The target is a MADF domain-containing protein from Ditrysia, and the sequence used here may be just one domain of it. The binding site is a mostly helical surface where hydrophobic side chains lie among charged ones.

Target sequence: MAKEREAWTKTIDLIRELSYLWDKKHKEYFNRDMRQEAFKMLLQLFNEETGKNTTLADFKKKLENMRTTYGRELKKVNASKQTGSGSNDIYVPSVWYYRLFEFLEGTTEPCRPGTDTLDEVR

The starting design is a 64-residue minibinder: SEMRELMKRHYRLMIKQAEKNIAEAIDLLVNHPSESEKIHKARKEKLKELKDIRAFSKGELAAL

Folding the sequences together gives this model.
Amino acid sequence: MAKEREAWTKTIDLIRELSYLWDKKHKEYFNRDMRQEAFKMLLQLFNEETGKNTTLADFKKKLENMRTTYGRELKKVNASKQTGSGSNDIYVPSVWYYRLFEFLEGTTEPCRPGTDTLDEVR
Amino acid sequence: SEMRELMKRHYRLMIKQAEKNIAEAIDLLVNHPSESEKIHKARKEKLKELKDIRAFSKGELAAL
């Protein structure tokens, strides 16, 4: 519970520092083999931290779900800024990990090829 | 910092795994040759990709 949440926090913070995993301007961003190995190593660190035997598939799925939820919450925040004439109408996300993904906020949303920042879209 | 040490550990893991994969790829090329030139070329290309991962990871680790 609290220890697993701390492990996810460390994992997401580490991803933020490994910009080739999410910054489309990075030379290695499109290197699929390097991304795959990086997520295997992130998983190894996560399992060591938690003492669990999480599979790569479940690890990636959880990250994908978190990132997708962040995107939906961000859209609600942005929509509330446009319609909230008073500051009291701003939507405040309640998911505990929302702020961990704020490093993605500045990313442009181009057409489909750029949708796999933390998510290996297939 | 704790994050810097995590980054170092991450790249050390990347290097260790790449070195293992390189050794396996070399063993495949040397000790289990294929008569197919297409397969042989693909195996050489994979070895280059593995060496590129090792080189990138070593460079990142050295910069930390």
């Amino acid at each position: 519970m609290a220890k697993e949440r701390e492990a996810w926090t460390k994992t997401i913070d580490l991803i933020r520092e490994l910009s080739y995993l999410w910054d489309k301007k990075h030379k290695e961003y499109f290197n699929r083999d390097m991304r795959q190995e990086a997520f295997k190593m992130l998983l190894q660190l996560f399992n060591e931290e938690t003492g669990k035997n999480t599979t790569l598939a479940d690890f990636k799925k959880k990250l994908e779900n978190m990132r997708t939820t962040y995107g939906r919450e961000l859209k609600k925040v942005n929509a509330s800024k446009q319609t909230g004439s008073g500051s009291n109408d701003i939507y405040v996300p309640s998911v505990w990990y929302y702020r961990l993904f704020e490093f993605l906020e500045g990313t442009t949303e181009p057409c489909r090829p750029g949708t796999d920042t933390l998510d290996e879209v297939r | 910092s704790e994050m810097r040490e995590l980054m170092k550990r991450h790249y050390r893991l990347m290097i260790k795994q790449a070195e293992k994969n390189i050794a396996e790829a070399i063993d495949l090329l040397v000790n289990h040759p294929s008569e197919s030139e297409k397969i042989h070329k693909a195996r050489k290309e994979k070895l280059k990709e593995l060496k590129d991962i090792r080189a990138f990871s070593k460079g990142e680790l050295a910069a930390l």

All structures and outcomes here are computed predictions, with no experimental measurement behind them. The binder's first helix lies against target L14, L18, M41 and L45, while its second meets target D33, M34 and the loop residues H26 and E28. Each variant is compared with the parent, meaning the best design so far.

F56M replaces a second-helix ring that rests against target Y20, H26, E28 and M34. Predicted affinity decreases sharply. Methionine keeps E28 and M34 but loses Y20 and H26, which suggests that a flexible chain cannot stand in for a flat ring beside these aromatic residues.

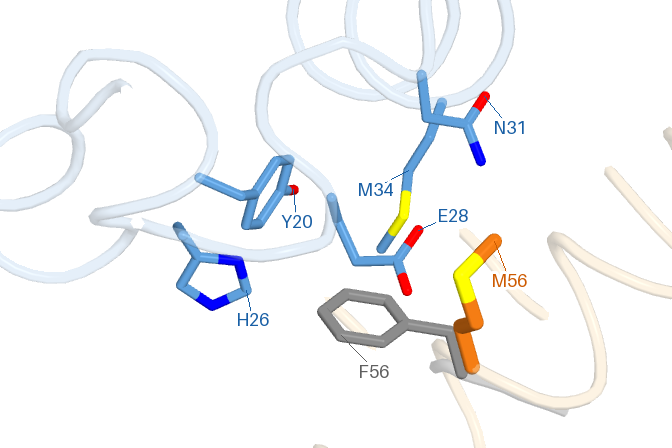
F56M beside target Y20, H26, E28 and M34, with the old side chain gray, the new one orange and target residues blue. In every panel, a dashed line is a polar contact in that particular model; the text follows the consensus of the predictions, so the two can differ.

L6M and R9S come together in the first helix. Binder L6 touches target L14, while binder R9 lies against target L45 and forms a salt bridge with target E48. Computed binding goes down a long way. The methionine shifts to target M41 and L45, the serine finds no lasting partner, and binder H10 loses target L18 and L42. The lost bridge and rearranged packing could both contribute.

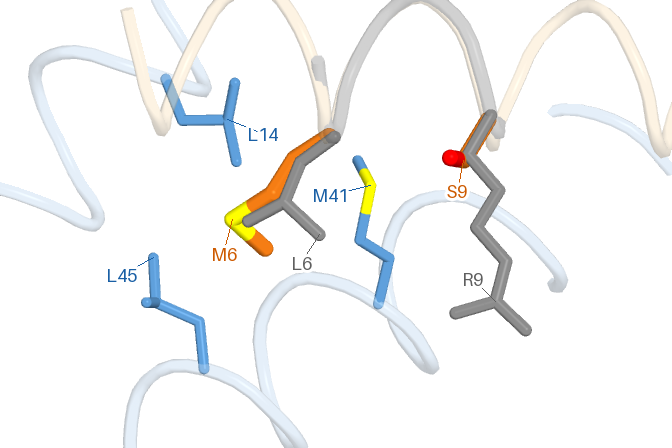
L6M and R9S near target L14, M41 and L45, with the old binder laid onto the new pose.

L13E puts a carboxylate where leucine meets target M41, Q44 and L45. Predicted binding is greatly reduced. Glutamate retains only M41, and several neighboring hydrophobic contacts disappear. Placing a charge against this largely nonpolar patch probably costs hydration without enough in return.

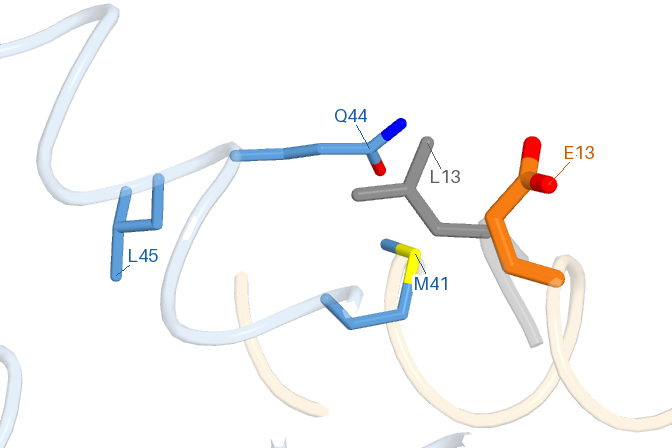
L13E with target M41, Q44 and L45.

Y11F removes the hydroxyl from a tyrosine that touches target L18. The result is a large decrease in predicted affinity. Phenylalanine still touches L18 and also reaches target Y20, so the contacts do not explain the loss.

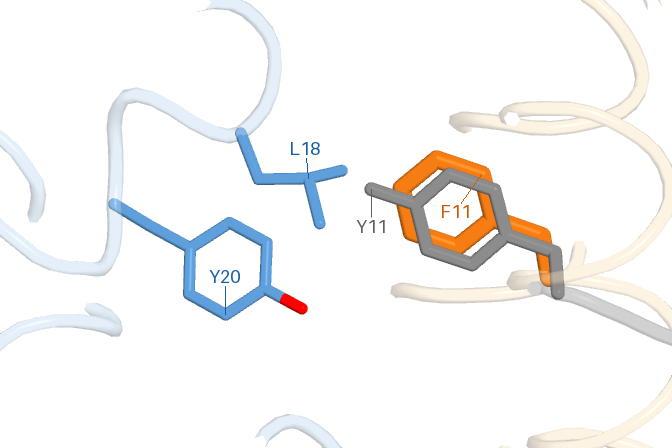
Y11F with target L18 and Y20.

F56Y adds a hydroxyl to the ring that sits among target Y20, H26, E28 and M34. Computed binding goes down, although tyrosine keeps the same partners. The hydroxyl may be awkward to accommodate, but the contacts show no clear cause.

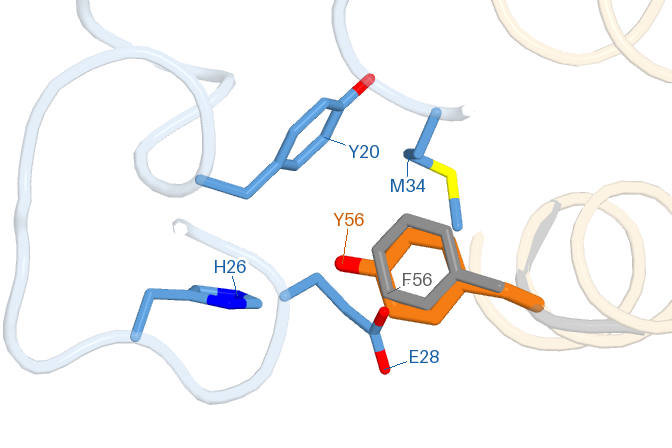
F56Y with target Y20, H26, E28 and M34.

R9M and H10S replace the arginine that engages target L45 and E48 and the histidine that touches target L18, A38 and L42. Predicted binding is reduced. Methionine keeps L45 but cannot form the salt bridge, and serine touches only target M41. Binder Q17 gains hydrogen bonds to target E37, while binder E2 loses its bridge to target K10. The smaller side chain at position 10 may leave a hydrophobic hollow underfilled, though the two replacements cannot be judged separately.

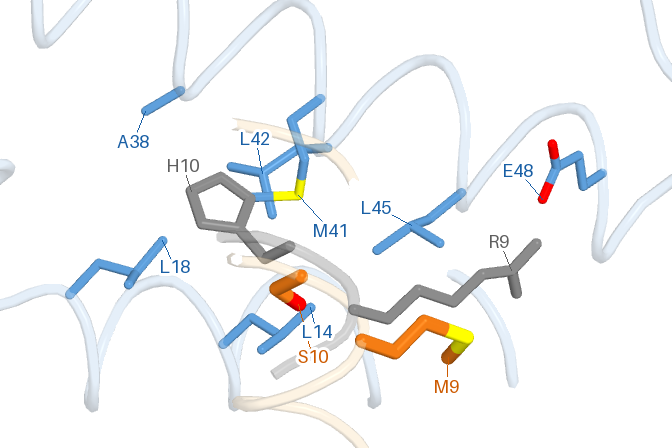
R9M and H10S with target L14, L18, A38, M41, L42, L45 and E48.

L6F swaps the leucine against target L14 for an aromatic ring. Predicted affinity falls steeply. The variant cannot be placed reliably on the target, so its contacts are unknown. Phenylalanine may be the wrong shape for a spot that suits leucine.

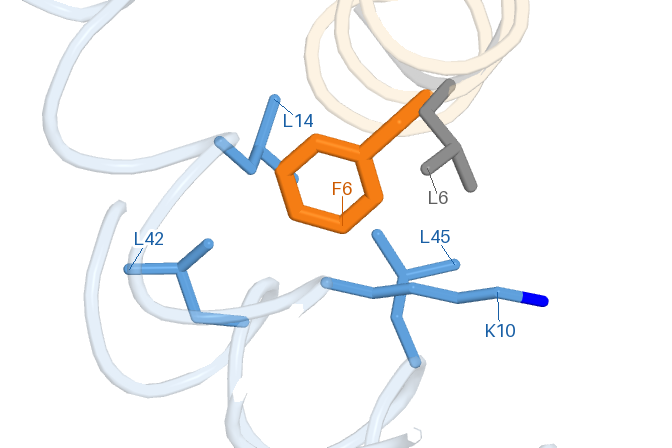
L6F laid onto the parent's pose, near target K10, L14, L42 and L45.

K46N replaces the second-helix lysine that forms a salt bridge with target D33. Computed binding drops heavily. The shorter, neutral asparagine makes no consistent contact with the target, so the missing charge pair is the likely cause.

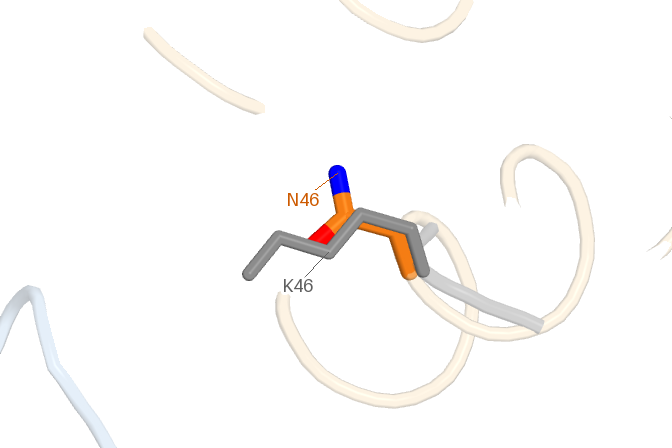
K46N with the old binder laid onto the new pose and no target residue near enough to draw.

Y11V puts a small, branched residue in place of the ring against target L18. Predicted binding is much reduced, and the position of the binder becomes uncertain. Valine has less reach and suits helices poorly, but since phenylalanine also does badly here, something particular to tyrosine seems to matter.

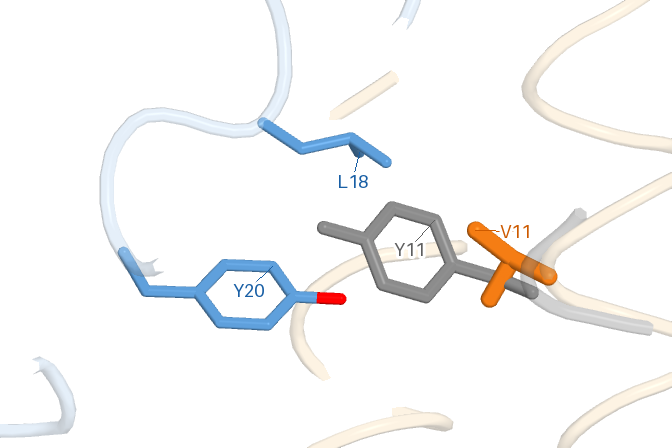
Y11V laid onto the parent's pose, near target L18 and Y20.

R9H and F56L alter both helices, replacing the arginine at target L45 and E48 and the ring at target Y20, H26, E28 and M34. Predicted affinity decreases greatly, and no dependable binding arrangement emerges. Histidine is short and mostly neutral, and leucine has no aromatic face, so either could be responsible.

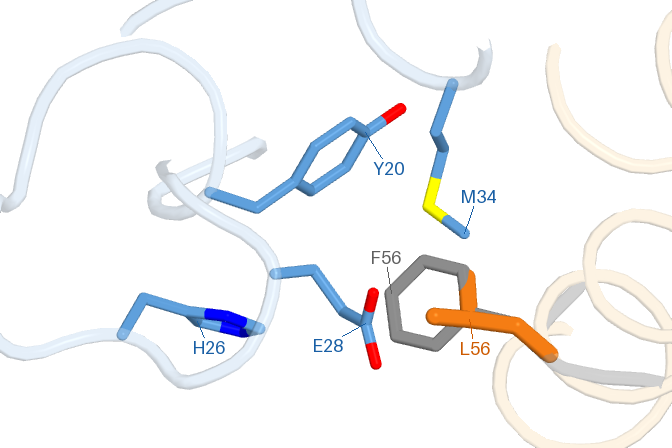
F56L laid onto the parent's pose, near target Y20, H26, E28 and M34.

L6K introduces a positive charge where leucine touches target L14. Computed binding goes far down, again without a trustworthy placement. Charge beside L14 and near target K10 is plausibly unfavorable. Given the phenylalanine result, though, leucine's shape may count as much as its hydrophobicity.

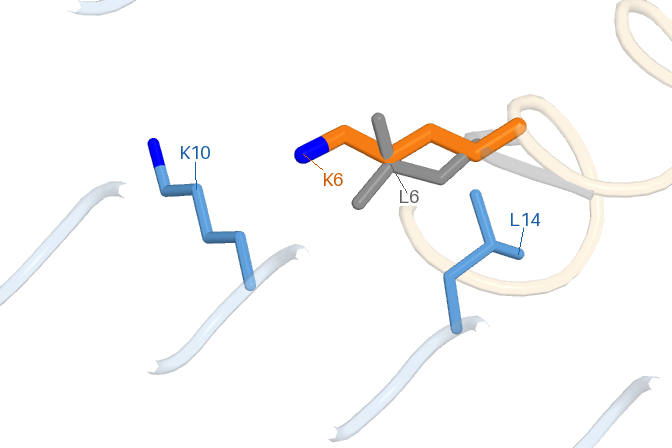
L6K with target K10 and L14.

M7K and L13H replace the methionine against target L14 and E17 and the leucine against target M41, Q44 and L45. There is a large reduction in predicted binding. Lysine forms a salt bridge with E17, hydrogen bonds to its backbone and touches target L18. Histidine keeps M41 and hydrogen bonds to target E37, but gives up Q44 and L45, and binder M14 loses target A38 and M41. The resemblance to L13E points toward position 13, although this pair cannot establish that.

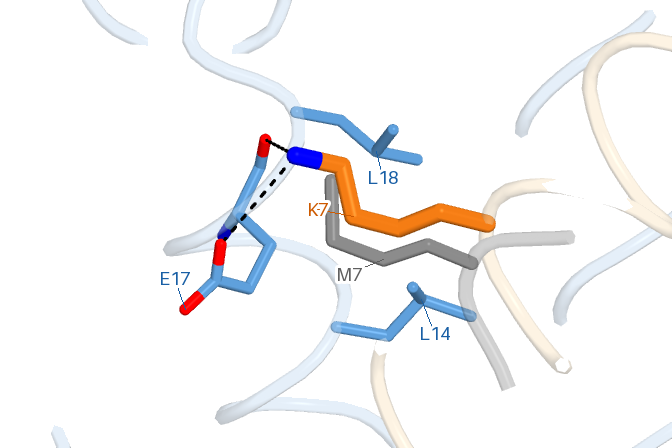
M7K with target L14, E17 and L18.

E49A removes a binder carboxylate that sits close to the negatively charged target D33. Predicted affinity increases. Alanine rests against D33, and the likely benefit is relief of repulsion at the same aspartate that pairs with binder K46. The E49A variant becomes the parent.

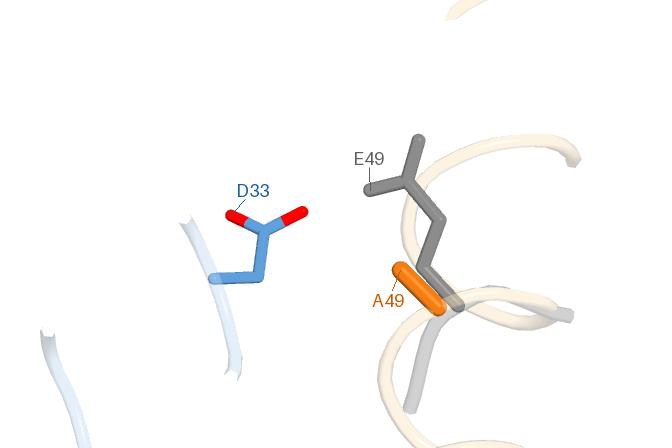
E49A with target D33.

M7Y puts a ring in place of the methionine touching target L14 and E17. Against the new parent, computed binding goes down. Tyrosine keeps both partners and adds target L18, but binder M3 loses E17. The bulkier residue may disturb its neighbor more than the added contact is worth.

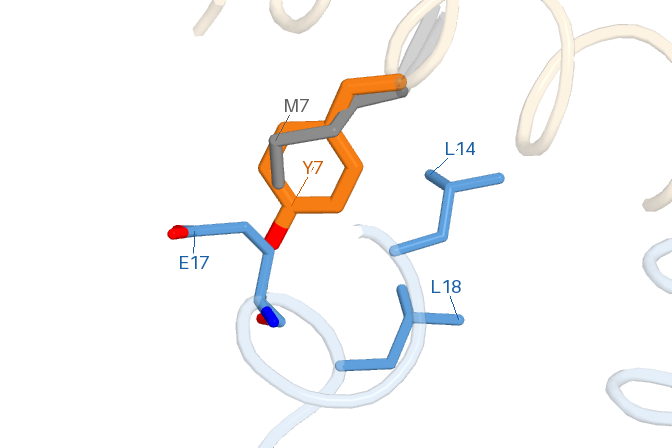
M7Y with target L14, E17 and L18.

M7K and H10F replace that same methionine, at target L14 and E17, and the histidine at target L18, A38 and L42. Predicted binding is improved. Lysine keeps the methionine's partners and adds a salt bridge to E17. Phenylalanine keeps the histidine's partners and extends to target L14, M41 and L45. Binder Y11 also gains a hydrogen bond to target Y20, and binder L6 now touches target K10. A nonpolar ring in the hydrophobic hollow and a complementary charge at its edge both make chemical sense, but neither is tried alone. Both replacements join E49A in the parent.

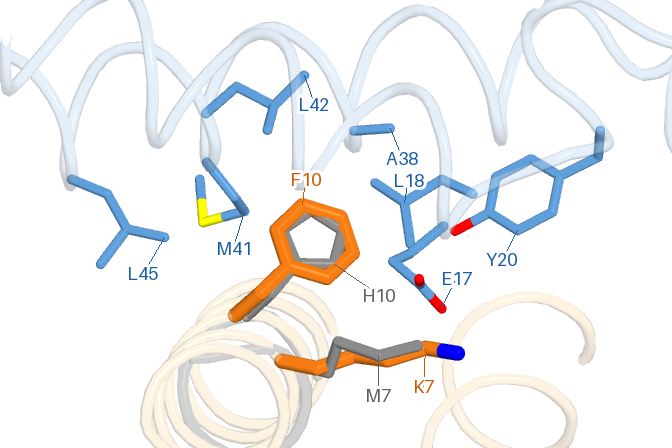
M7K and H10F with target E17, L18, Y20, A38, M41, L42 and L45.

N21K lengthens a first-helix residue that only grazes target E37. Predicted binding is essentially unchanged. Lysine lies along E37 and forms a salt bridge with it, but also approaches target K40, so attraction and repulsion may cancel. The parent keeps N21.

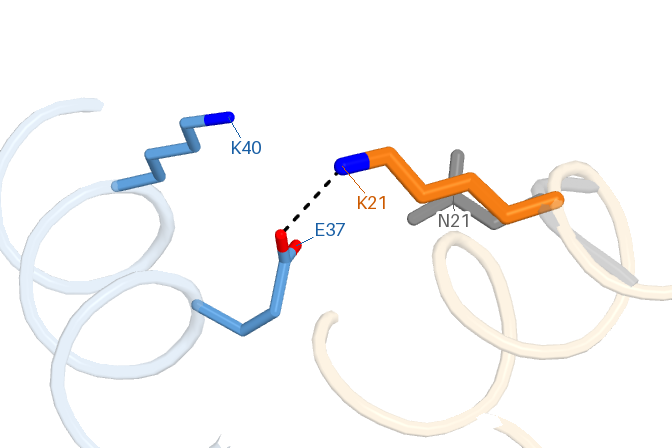
N21K with target E37 and K40.

The best design overall carries M7K, H10F and E49A. Its predicted binding is far better than the starting design's, and its interface is modelled with confidence.

Final sequence: SEMRELKKRFYRLMIKQAEKNIAEAIDLLVNHPSESEKIHKARKEKLKALKDIRAFSKGELAAL

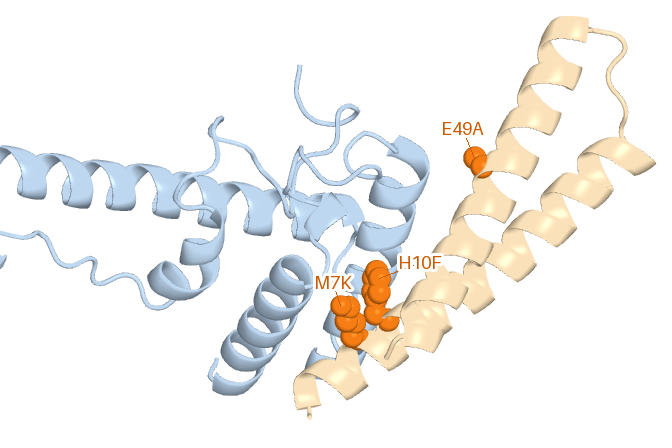
The final complex, with the target pale blue, the binder pale orange and side chains that differ from the start as orange spheres.

For this target, the predictions favor a hydrophobic face on the binder's first helix, covering target L14, L18, A38, M41, L42 and L45. Binder F10 sits at its center, supported by leucines at 6 and 13 and methionines at 3 and 14, though the methionines are untested. Position 11 prefers tyrosine to phenylalanine or valine, perhaps because its hydroxyl can reach target Y20. On the second helix, position 56 prefers phenylalanine against target Y20, H26, E28 and M34.

Around that core, the predictions favor complementary charges: binder K46 for target D33, R9 for target E48 and K7 for target E17. The evidence is clearest for K46, since R9 is only replaced, and K7 only introduced, alongside another change. Position 49 does better small and neutral.

The choices to avoid, by these predictions, are an acid beside target D33, charge at binder positions 6 or 13, and bulky rings at 6 or 7. An added salt bridge may also gain nothing if, as at position 21, it brings the side chain near a target residue of the same charge.